User: The target is a response regulator from Methylocystis echinoides.

Target sequence: MRLLIIEENAIIGEDLELSALDLGFREIMRAHDEAAAIEMARAHPPDLIVCDVRLGASTPGVRAVNEILHHGPAAIVFLTGLLPGNEIVVDDAGVAMLGKPFNTRGLREAISRTTTKPAGSYVQVVIR

Starting binder: PPPPEEARLRAEAAPLVEALTAVARERGLPASDVEGSLGPPDRPIGVRAQLVAKLERLLERFQ

Structure prediction before any mutation:
Amino acid sequence: MRLLIIEENAIIGEDLELSALDLGFREIMRAHDEAAAIEMARAHPPDLIVCDVRLGASTPGVRAVNEILHHGPAAIVFLTGLLPGNEIVVDDAGVAMLGKPFNTRGLREAISRTTTKPAGSYVQVVIR
Amino acid sequence: PPPPEEARLRAEAAPLVEALTAVARERGLPASDVEGSLGPPDRPIGVRAQLVAKLERLLERFQ
Repeated sequence: MRLLIIEENAIIGEDLELSALDLGFREIMRAHDEAAAIEMARAHPPDLIVCDVRLGASTPGVRAVNEILHHGPAAIVFLTGLLPGNEIVVDDAGVAMLGKPFNTRGLREAISRTTTKPAGSYVQVVIR
Repeated sequence: PPPPEEARLRAEAAPLVEALTAVARERGLPASDVEGSLGPPDRPIGVRAQLVAKLERLLERFQ
């Protein structure tokens, strides 16, 4: 099972990798931006994507996820740092959200809520 | 006034945050990566109680 982590924060990315290793993942890829994520996913199609909802000040993480899904199926977990007064909701029951900070149990539970999205799927993130 | 448990958690975490900041600087990582890894400051104290163990594990990973 191949995991792609899409996270600009290198320390959070390391934390995710440590948690994934604890869960038994052995093929783990890490991308720090949208372009790298898309390139790596094309070269090595992932089974699971763990992606920050924000990839920088103006880049939503869902954009990278949808480009990857355009070309292949994957299960999706979004990471979020909830801010006061903001609630981020994914409009897809088979896509999971995981709050920062997280632990290995939280990551496992988020993964258990996912279903594999077929190629060509589109996922939306709604702020309410 | 801040809760006593939060003050104790901050005191335990402070030297680990300093060490992680130093490692991040050595590796050329931005200081904002350290701040971001701690999560929002308004998260419940129970979620933050795992912070010390997480920082220790991250520091071991970086050496």

Model: All structures and binding changes here are computed by a model, and none is measured.

User: After Arg43→Tyr in the binder, does predicted binding go down?

Model: No, it stays level. In this binder loop, arginine hydrogen-bonds to the backbone of target Lys100 and rests against Pro101. Tyrosine does the same and adds packing on Lys100, so the positive charge seems dispensable. The starting design remains the incumbent.

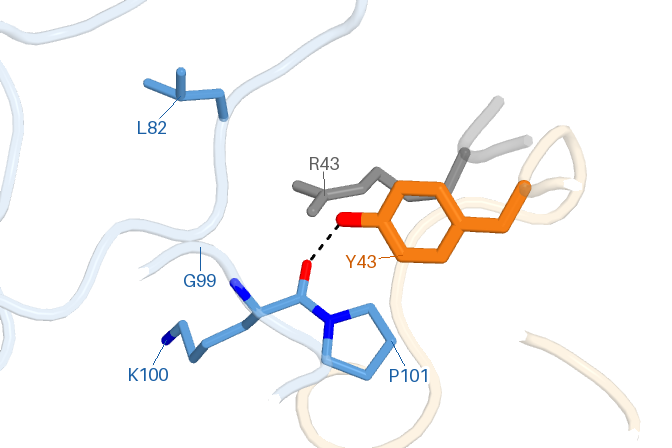
Arg43→Tyr near target Lys100 and Pro101, with the old side chain gray, the new one orange and target residues blue. The close-ups each come from a single predicted structure, whose polar contacts are dashed; a bond that most other predictions lack is treated as absent in the text.

User: Following Arg61→Ile, how does the candidate compare with the incumbent?

Model: It is predicted to bind comparably, so Arg61 stays. Isoleucine in helix 3 keeps the packing on target Glu14 and Leu18 but gives up the salt bridges to Glu14 and Glu17. Other contacts shift too, with binder Arg57 leaving target Leu18 and gaining a salt bridge to Asp15. Either the lost bridges matter little or the rearrangement compensates.

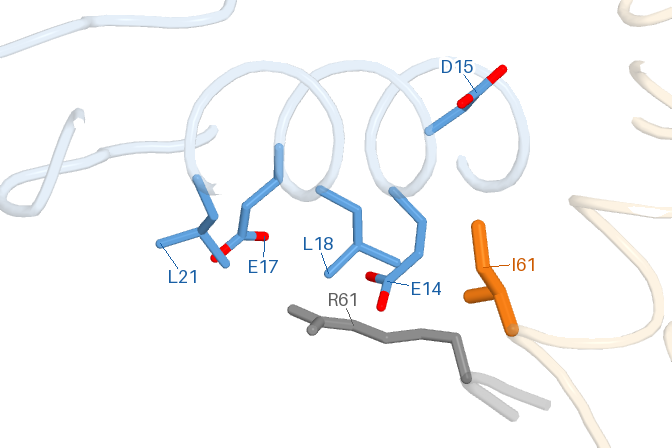
Arg61→Ile beside target Glu14, Glu17 and Leu18.

User: Would Asp33→Asn be worth keeping?

Model: Not especially; predicted binding barely changes, and Asp33 stays. Both residues, in helix 2, touch target Asn9 and Ile11, make a backbone hydrogen bond with Asn9 and bond to the backbone of Ala10. Shape and hydrogen bonding appear to count for more here than charge.

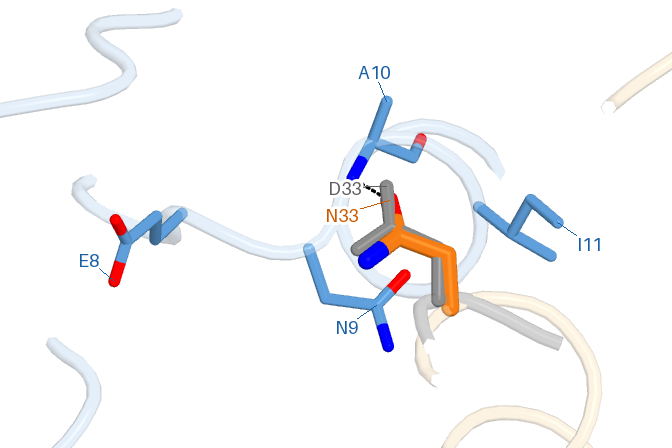
Asp33→Asn beside target Asn9, Ala10 and Ile11.

User: Would skipping Ser37→Phe mean missing a better binder?

Model: Yes, predicted binding improves greatly, and this candidate becomes the incumbent. The small serine in helix 2 touches only target Ile11, whereas phenylalanine spans Ile11, Ile12 and Asp15. The ring probably buries hydrophobic surface that serine leaves uncovered. Binder Leu58 also reaches target Leu18, while binder Gln50 loses its hydrogen bond to Asn103.

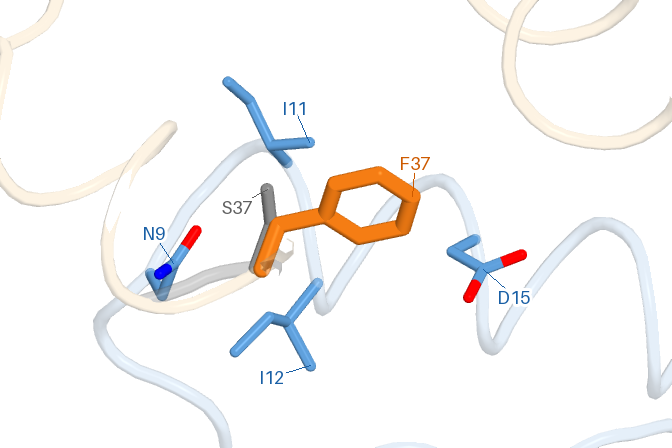
Ser37→Phe beside target Ile11, Ile12 and Asp15.

User: Does predicted binding drop with Leu20→Ile + Asp33→Met + Gln50→Ile?

Model: Yes, it drops, so none is kept. Position 20 in helix 1 loses its contact with target Ile11. Met33 retains the backbone bond with target Asn9 but not the bond to Ala10. In helix 3, Gln50 only grazes target Asn103, whereas Ile50 settles against Pro101, as does binder Leu51. The losses may outweigh that new packing, but no single substitution can be blamed.

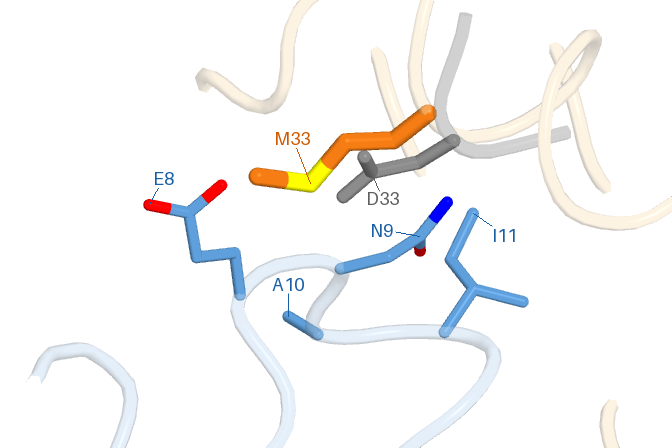
Asp33→Met beside target Asn9, Ala10 and Ile11.

User: How does Val47→Phe compare with the incumbent?

Model: Predicted binding is similar, and valine stays. Either side chain lies against target Pro101 from helix 3. The larger ring finds no additional partner, which may be why it brings no benefit.

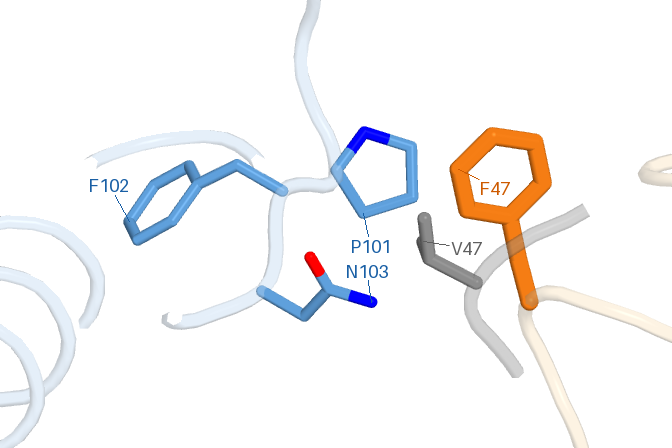
Val47→Phe near target Pro101, Phe102 and Asn103.

User: Is Leu20→Ile + Ala24→Thr + Arg57→Lys worth adopting?

Model: No, predicted binding declines. Ile20 only brushes target Ile11, where leucine packs properly, and position 24 is marginal to Ile11 before and after. Lys57 preserves arginine's contact with target Leu18 and salt bridge to Asp22. Leu20→Ile now appears in two weaker candidates, and both it and threonine introduce β-branching, which helices tend to disfavor. That is suggestive, but neither is tested alone.

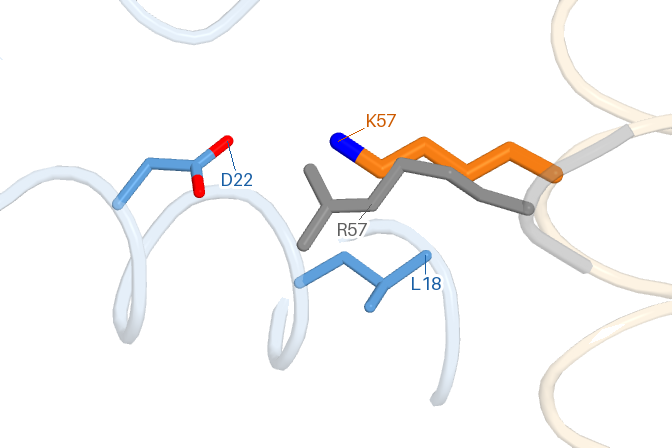
Arg57→Lys beside target Leu18 and Asp22.

User: Would passing over Gln50→Phe + Leu58→Glu + Arg61→Met mean missing a better binder?

Model: No, predicted binding falls sharply, and the model cannot place this candidate reliably, so its contacts are unknown. In the incumbent, Gln50 hardly reaches the target, Leu58 lies against target Glu14, Asp15 and Leu18, and Arg61 pairs with Glu14 and Glu17. Adding a negative charge beside that acidic patch while removing a positive one plausibly causes repulsion, though the effects cannot be separated.

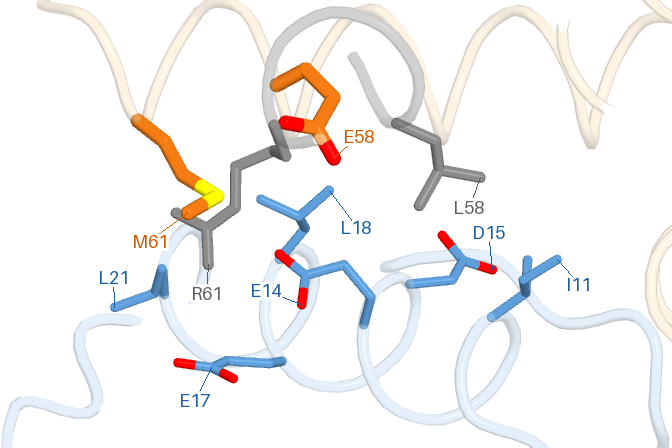
Arg61→Met + Leu58→Glu, laid onto the earlier design's pose, near target Glu14, Asp15, Glu17 and Leu18.

User: After Leu20→Tyr + Lys54→Glu + Leu58→Asp, does predicted binding go down?

Model: Yes, steeply, and again no trustworthy binding arrangement emerges. The incumbent's Lys54, in helix 3, forms a salt bridge with target Asp15 and a hydrogen bond to the backbone of Phe102. Glutamate would be expected to supply neither, and Asp58 puts more negative charge by the same patch. Tyr20 might also crowd target Ile11. Any of these could contribute, and the incumbent stands.

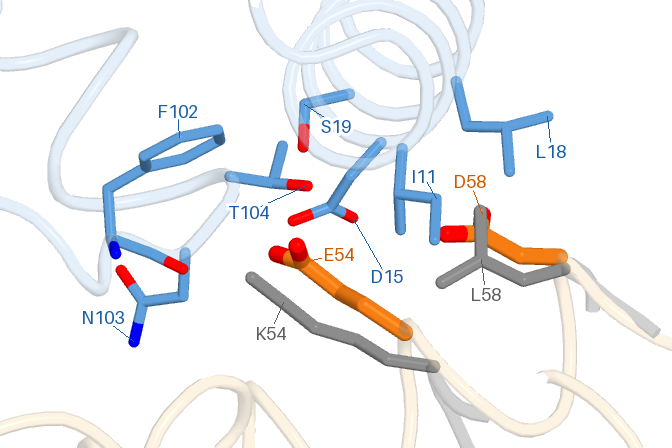
Lys54→Glu + Leu58→Asp, laid onto the earlier design's pose, near target Asp15, Leu18 and Phe102.

User: Following Val47→Glu, how does the candidate compare?

Model: It is predicted to bind about as well, so the incumbent is unchanged. Glutamate loses valine's steady contact with target Pro101 at no evident cost. Together with the phenylalanine result, this suggests that position 47 contributes little.

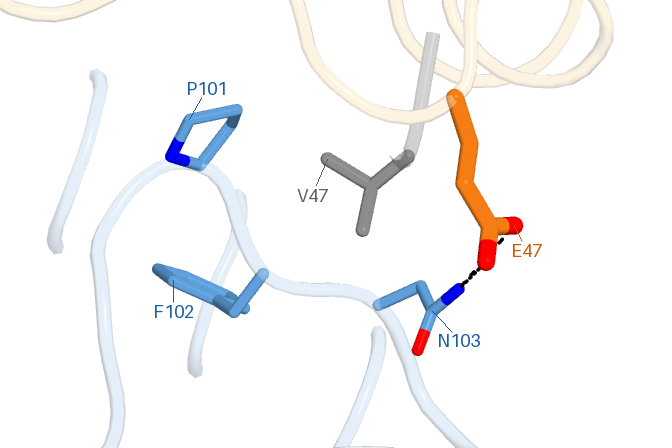
Val47→Glu near target Pro101, Phe102 and Asn103.

User: Would Pro4→Glu + Leu16→Glu + Val47→Glu be worth keeping?

Model: Yes, predicted binding improves, and all three enter the new incumbent. Positions 4 and 16 in helix 1 have no stable target contact before or after, and Glu47 here touches target Pro101 as valine does. The interface rearranges: binder Leu20 and Val34 leave target Ile11, Leu55 reaches it, Leu29 moves to it from Ala10, and Leu51 meets Pro101. Since Val47→Glu alone is neutral, the helix 1 substitutions probably play a part, perhaps by altering how the helices sit together, but direct contacts do not explain the gain.

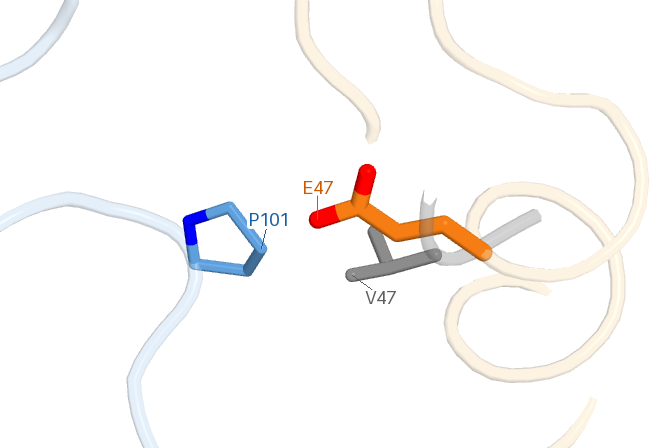
Val47→Glu beside target Pro101, with the old binder laid onto the new pose.

User: Would leaving out Phe62→Asn mean missing a better binder?

Model: No, it is predicted to bind worse, so Phe62 stays. Near the binder's C-terminus, this ring covers target Ala10 and Glu14. Asparagine offers a hydrogen bond to Glu14 instead, and binder Arg61 also stops packing against that residue. An exposed hydrogen bond, competing with water, apparently cannot replace the ring's coverage.

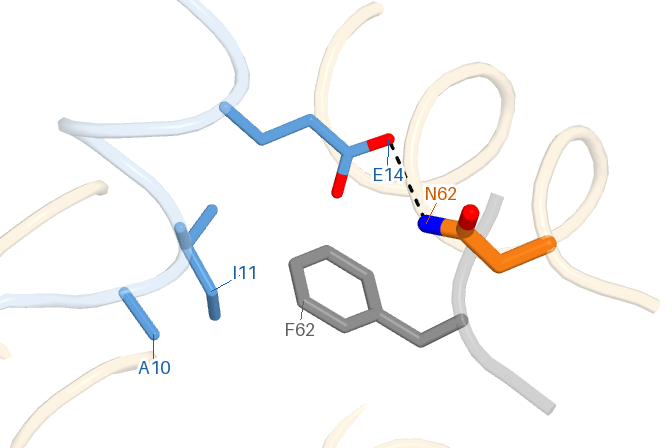
Phe62→Asn beside target Ala10, Ile11 and Glu14.

User: Does Glu6→Asp lower predicted binding?

Model: No, it stays level, and Glu6 is retained. The substitution shortens a helix 1 side chain while preserving its charge, and neither version engages the target.

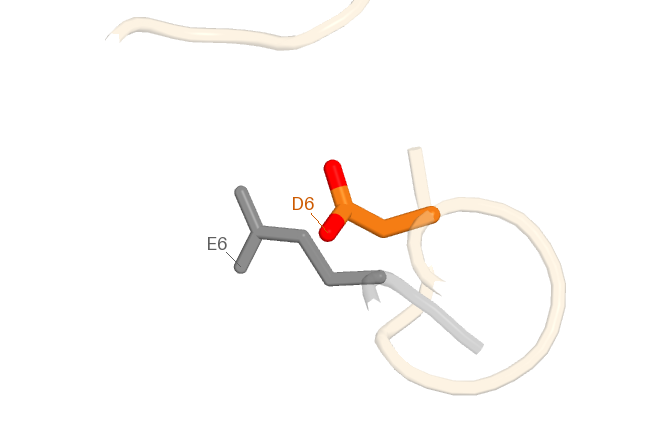
Glu6→Asp, with no target residue close enough to draw.

User: How does Glu56→Arg compare with the incumbent?

Model: Predicted binding is comparable, so Glu56 stays. Although helix 3 supplies much of the interface, neither side chain at this position holds a target contact. Positive charge seems to offer nothing without an acidic partner in reach.

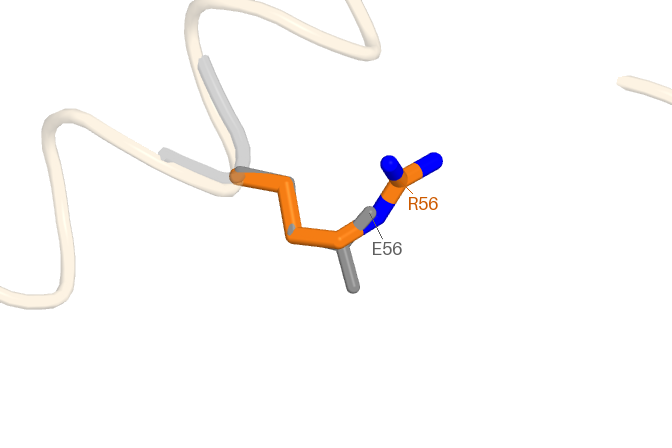
Glu56→Arg, with no target residue near enough to show.

User: Is Thr21→Ile worth adopting?

Model: Not especially; predicted binding hardly moves. Neither residue at this helix 1 position makes lasting contact with the target. Binder Glu47 slips off target Pro101, again suggesting that this contact is minor.

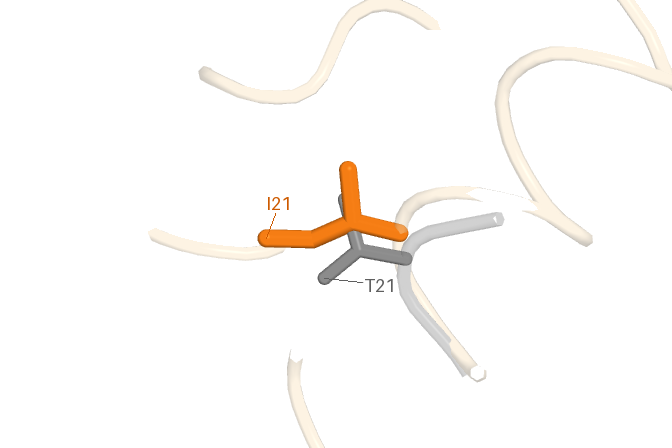
Thr21→Ile, with no target residue within drawing range.

User: Would skipping Asp33→Asn + Gly36→Ser + Leu55→Gly mean missing a better binder?

Model: No, predicted binding is much weaker, and the incumbent holds. Asn33 keeps aspartate's contacts, and Ser36, like glycine, only skims target Asn9 and Ile12. Gly55 loses leucine's packing on target Ile11, and binder Glu47 leaves Pro101. Because Asp33→Asn is neutral in the starting design, suspicion falls mainly on Leu55→Gly, which removes a hydrophobic side chain and may loosen helix 3. A contribution from Ser36 cannot be excluded.

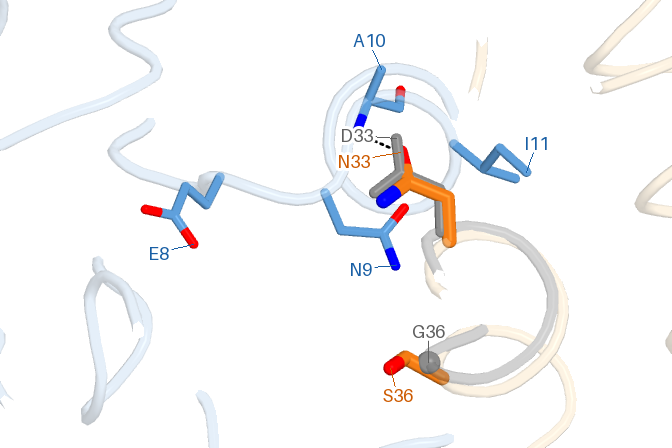
Asp33→Asn + Gly36→Ser near target Asn9, Ala10 and Ile11.

User: After Asp33→Pro, does predicted binding go down?

Model: Yes, drastically, with no dependable placement on the target, so Asp33 stays. Proline cannot reproduce aspartate's side-chain bond to the backbone of target Ala10. It also lacks a backbone NH and may distort helix 2, disturbing the bond with target Asn9. That would fit the tolerance for asparagine, which preserves both bonds.

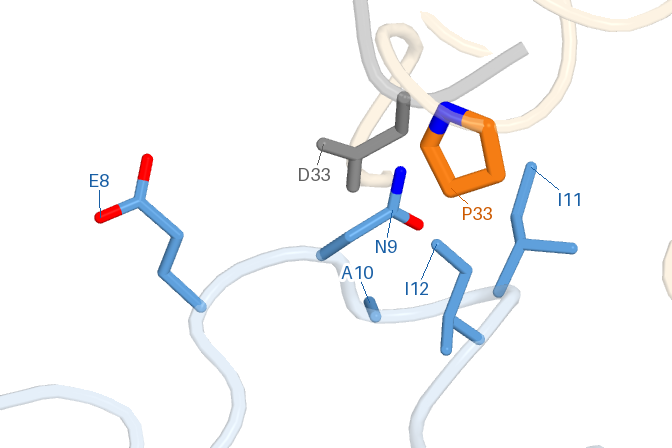
Asp33→Pro, laid onto the earlier design's pose, near target Asn9, Ala10 and Ile11.

User: Which design comes out best overall?

Model: It is the incumbent carrying Pro4→Glu + Leu16→Glu + Ser37→Phe + Val47→Glu. It is predicted to bind far better than the starting design, with a confidently modelled interface.

Final binder: PPPEEEARLRAEAAPEVEALTAVARERGLPASDVEGFLGPPDRPIGERAQLVAKLERLLERFQ

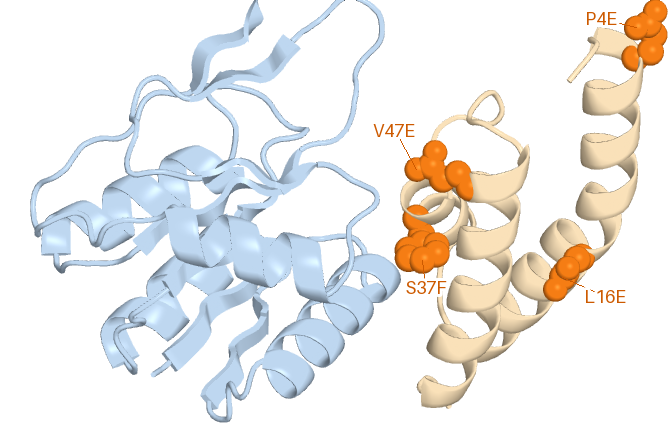
The whole final complex, with the target pale blue, the binder pale orange and side chains that differ from the start as orange spheres.

User: What does this target want from a binder?

Model: The predictions favor hydrophobic coverage around target Ile11. The clearest gain comes from a large aromatic side chain at binder position 37, which also reaches target Ile12 and Asp15. Binder Leu29, Leu55 and Leu58 join it around Ile11, while Phe62 covers target Ala10 and Glu14.

Polar contacts border that patch. Binder position 33 suits aspartate or asparagine, bonding with target Asn9 and Ala10. Binder Lys54 pairs with target Asp15 and the backbone of Phe102, though its value is never tested alone. Position 61 lies against target Glu14 and Leu18 and accepts arginine or isoleucine. Positions 43 and 47, near target Pro101, are tolerant, and glutamates at 4 and 16 accompany an improvement without touching the target.

The predictions disfavor proline at binder position 33 and trading Phe62 for a small polar residue. On the less certain evidence of combined substitutions, they also argue against glycine at 55 and acidic side chains at 54 or 58, facing the target's acidic helix.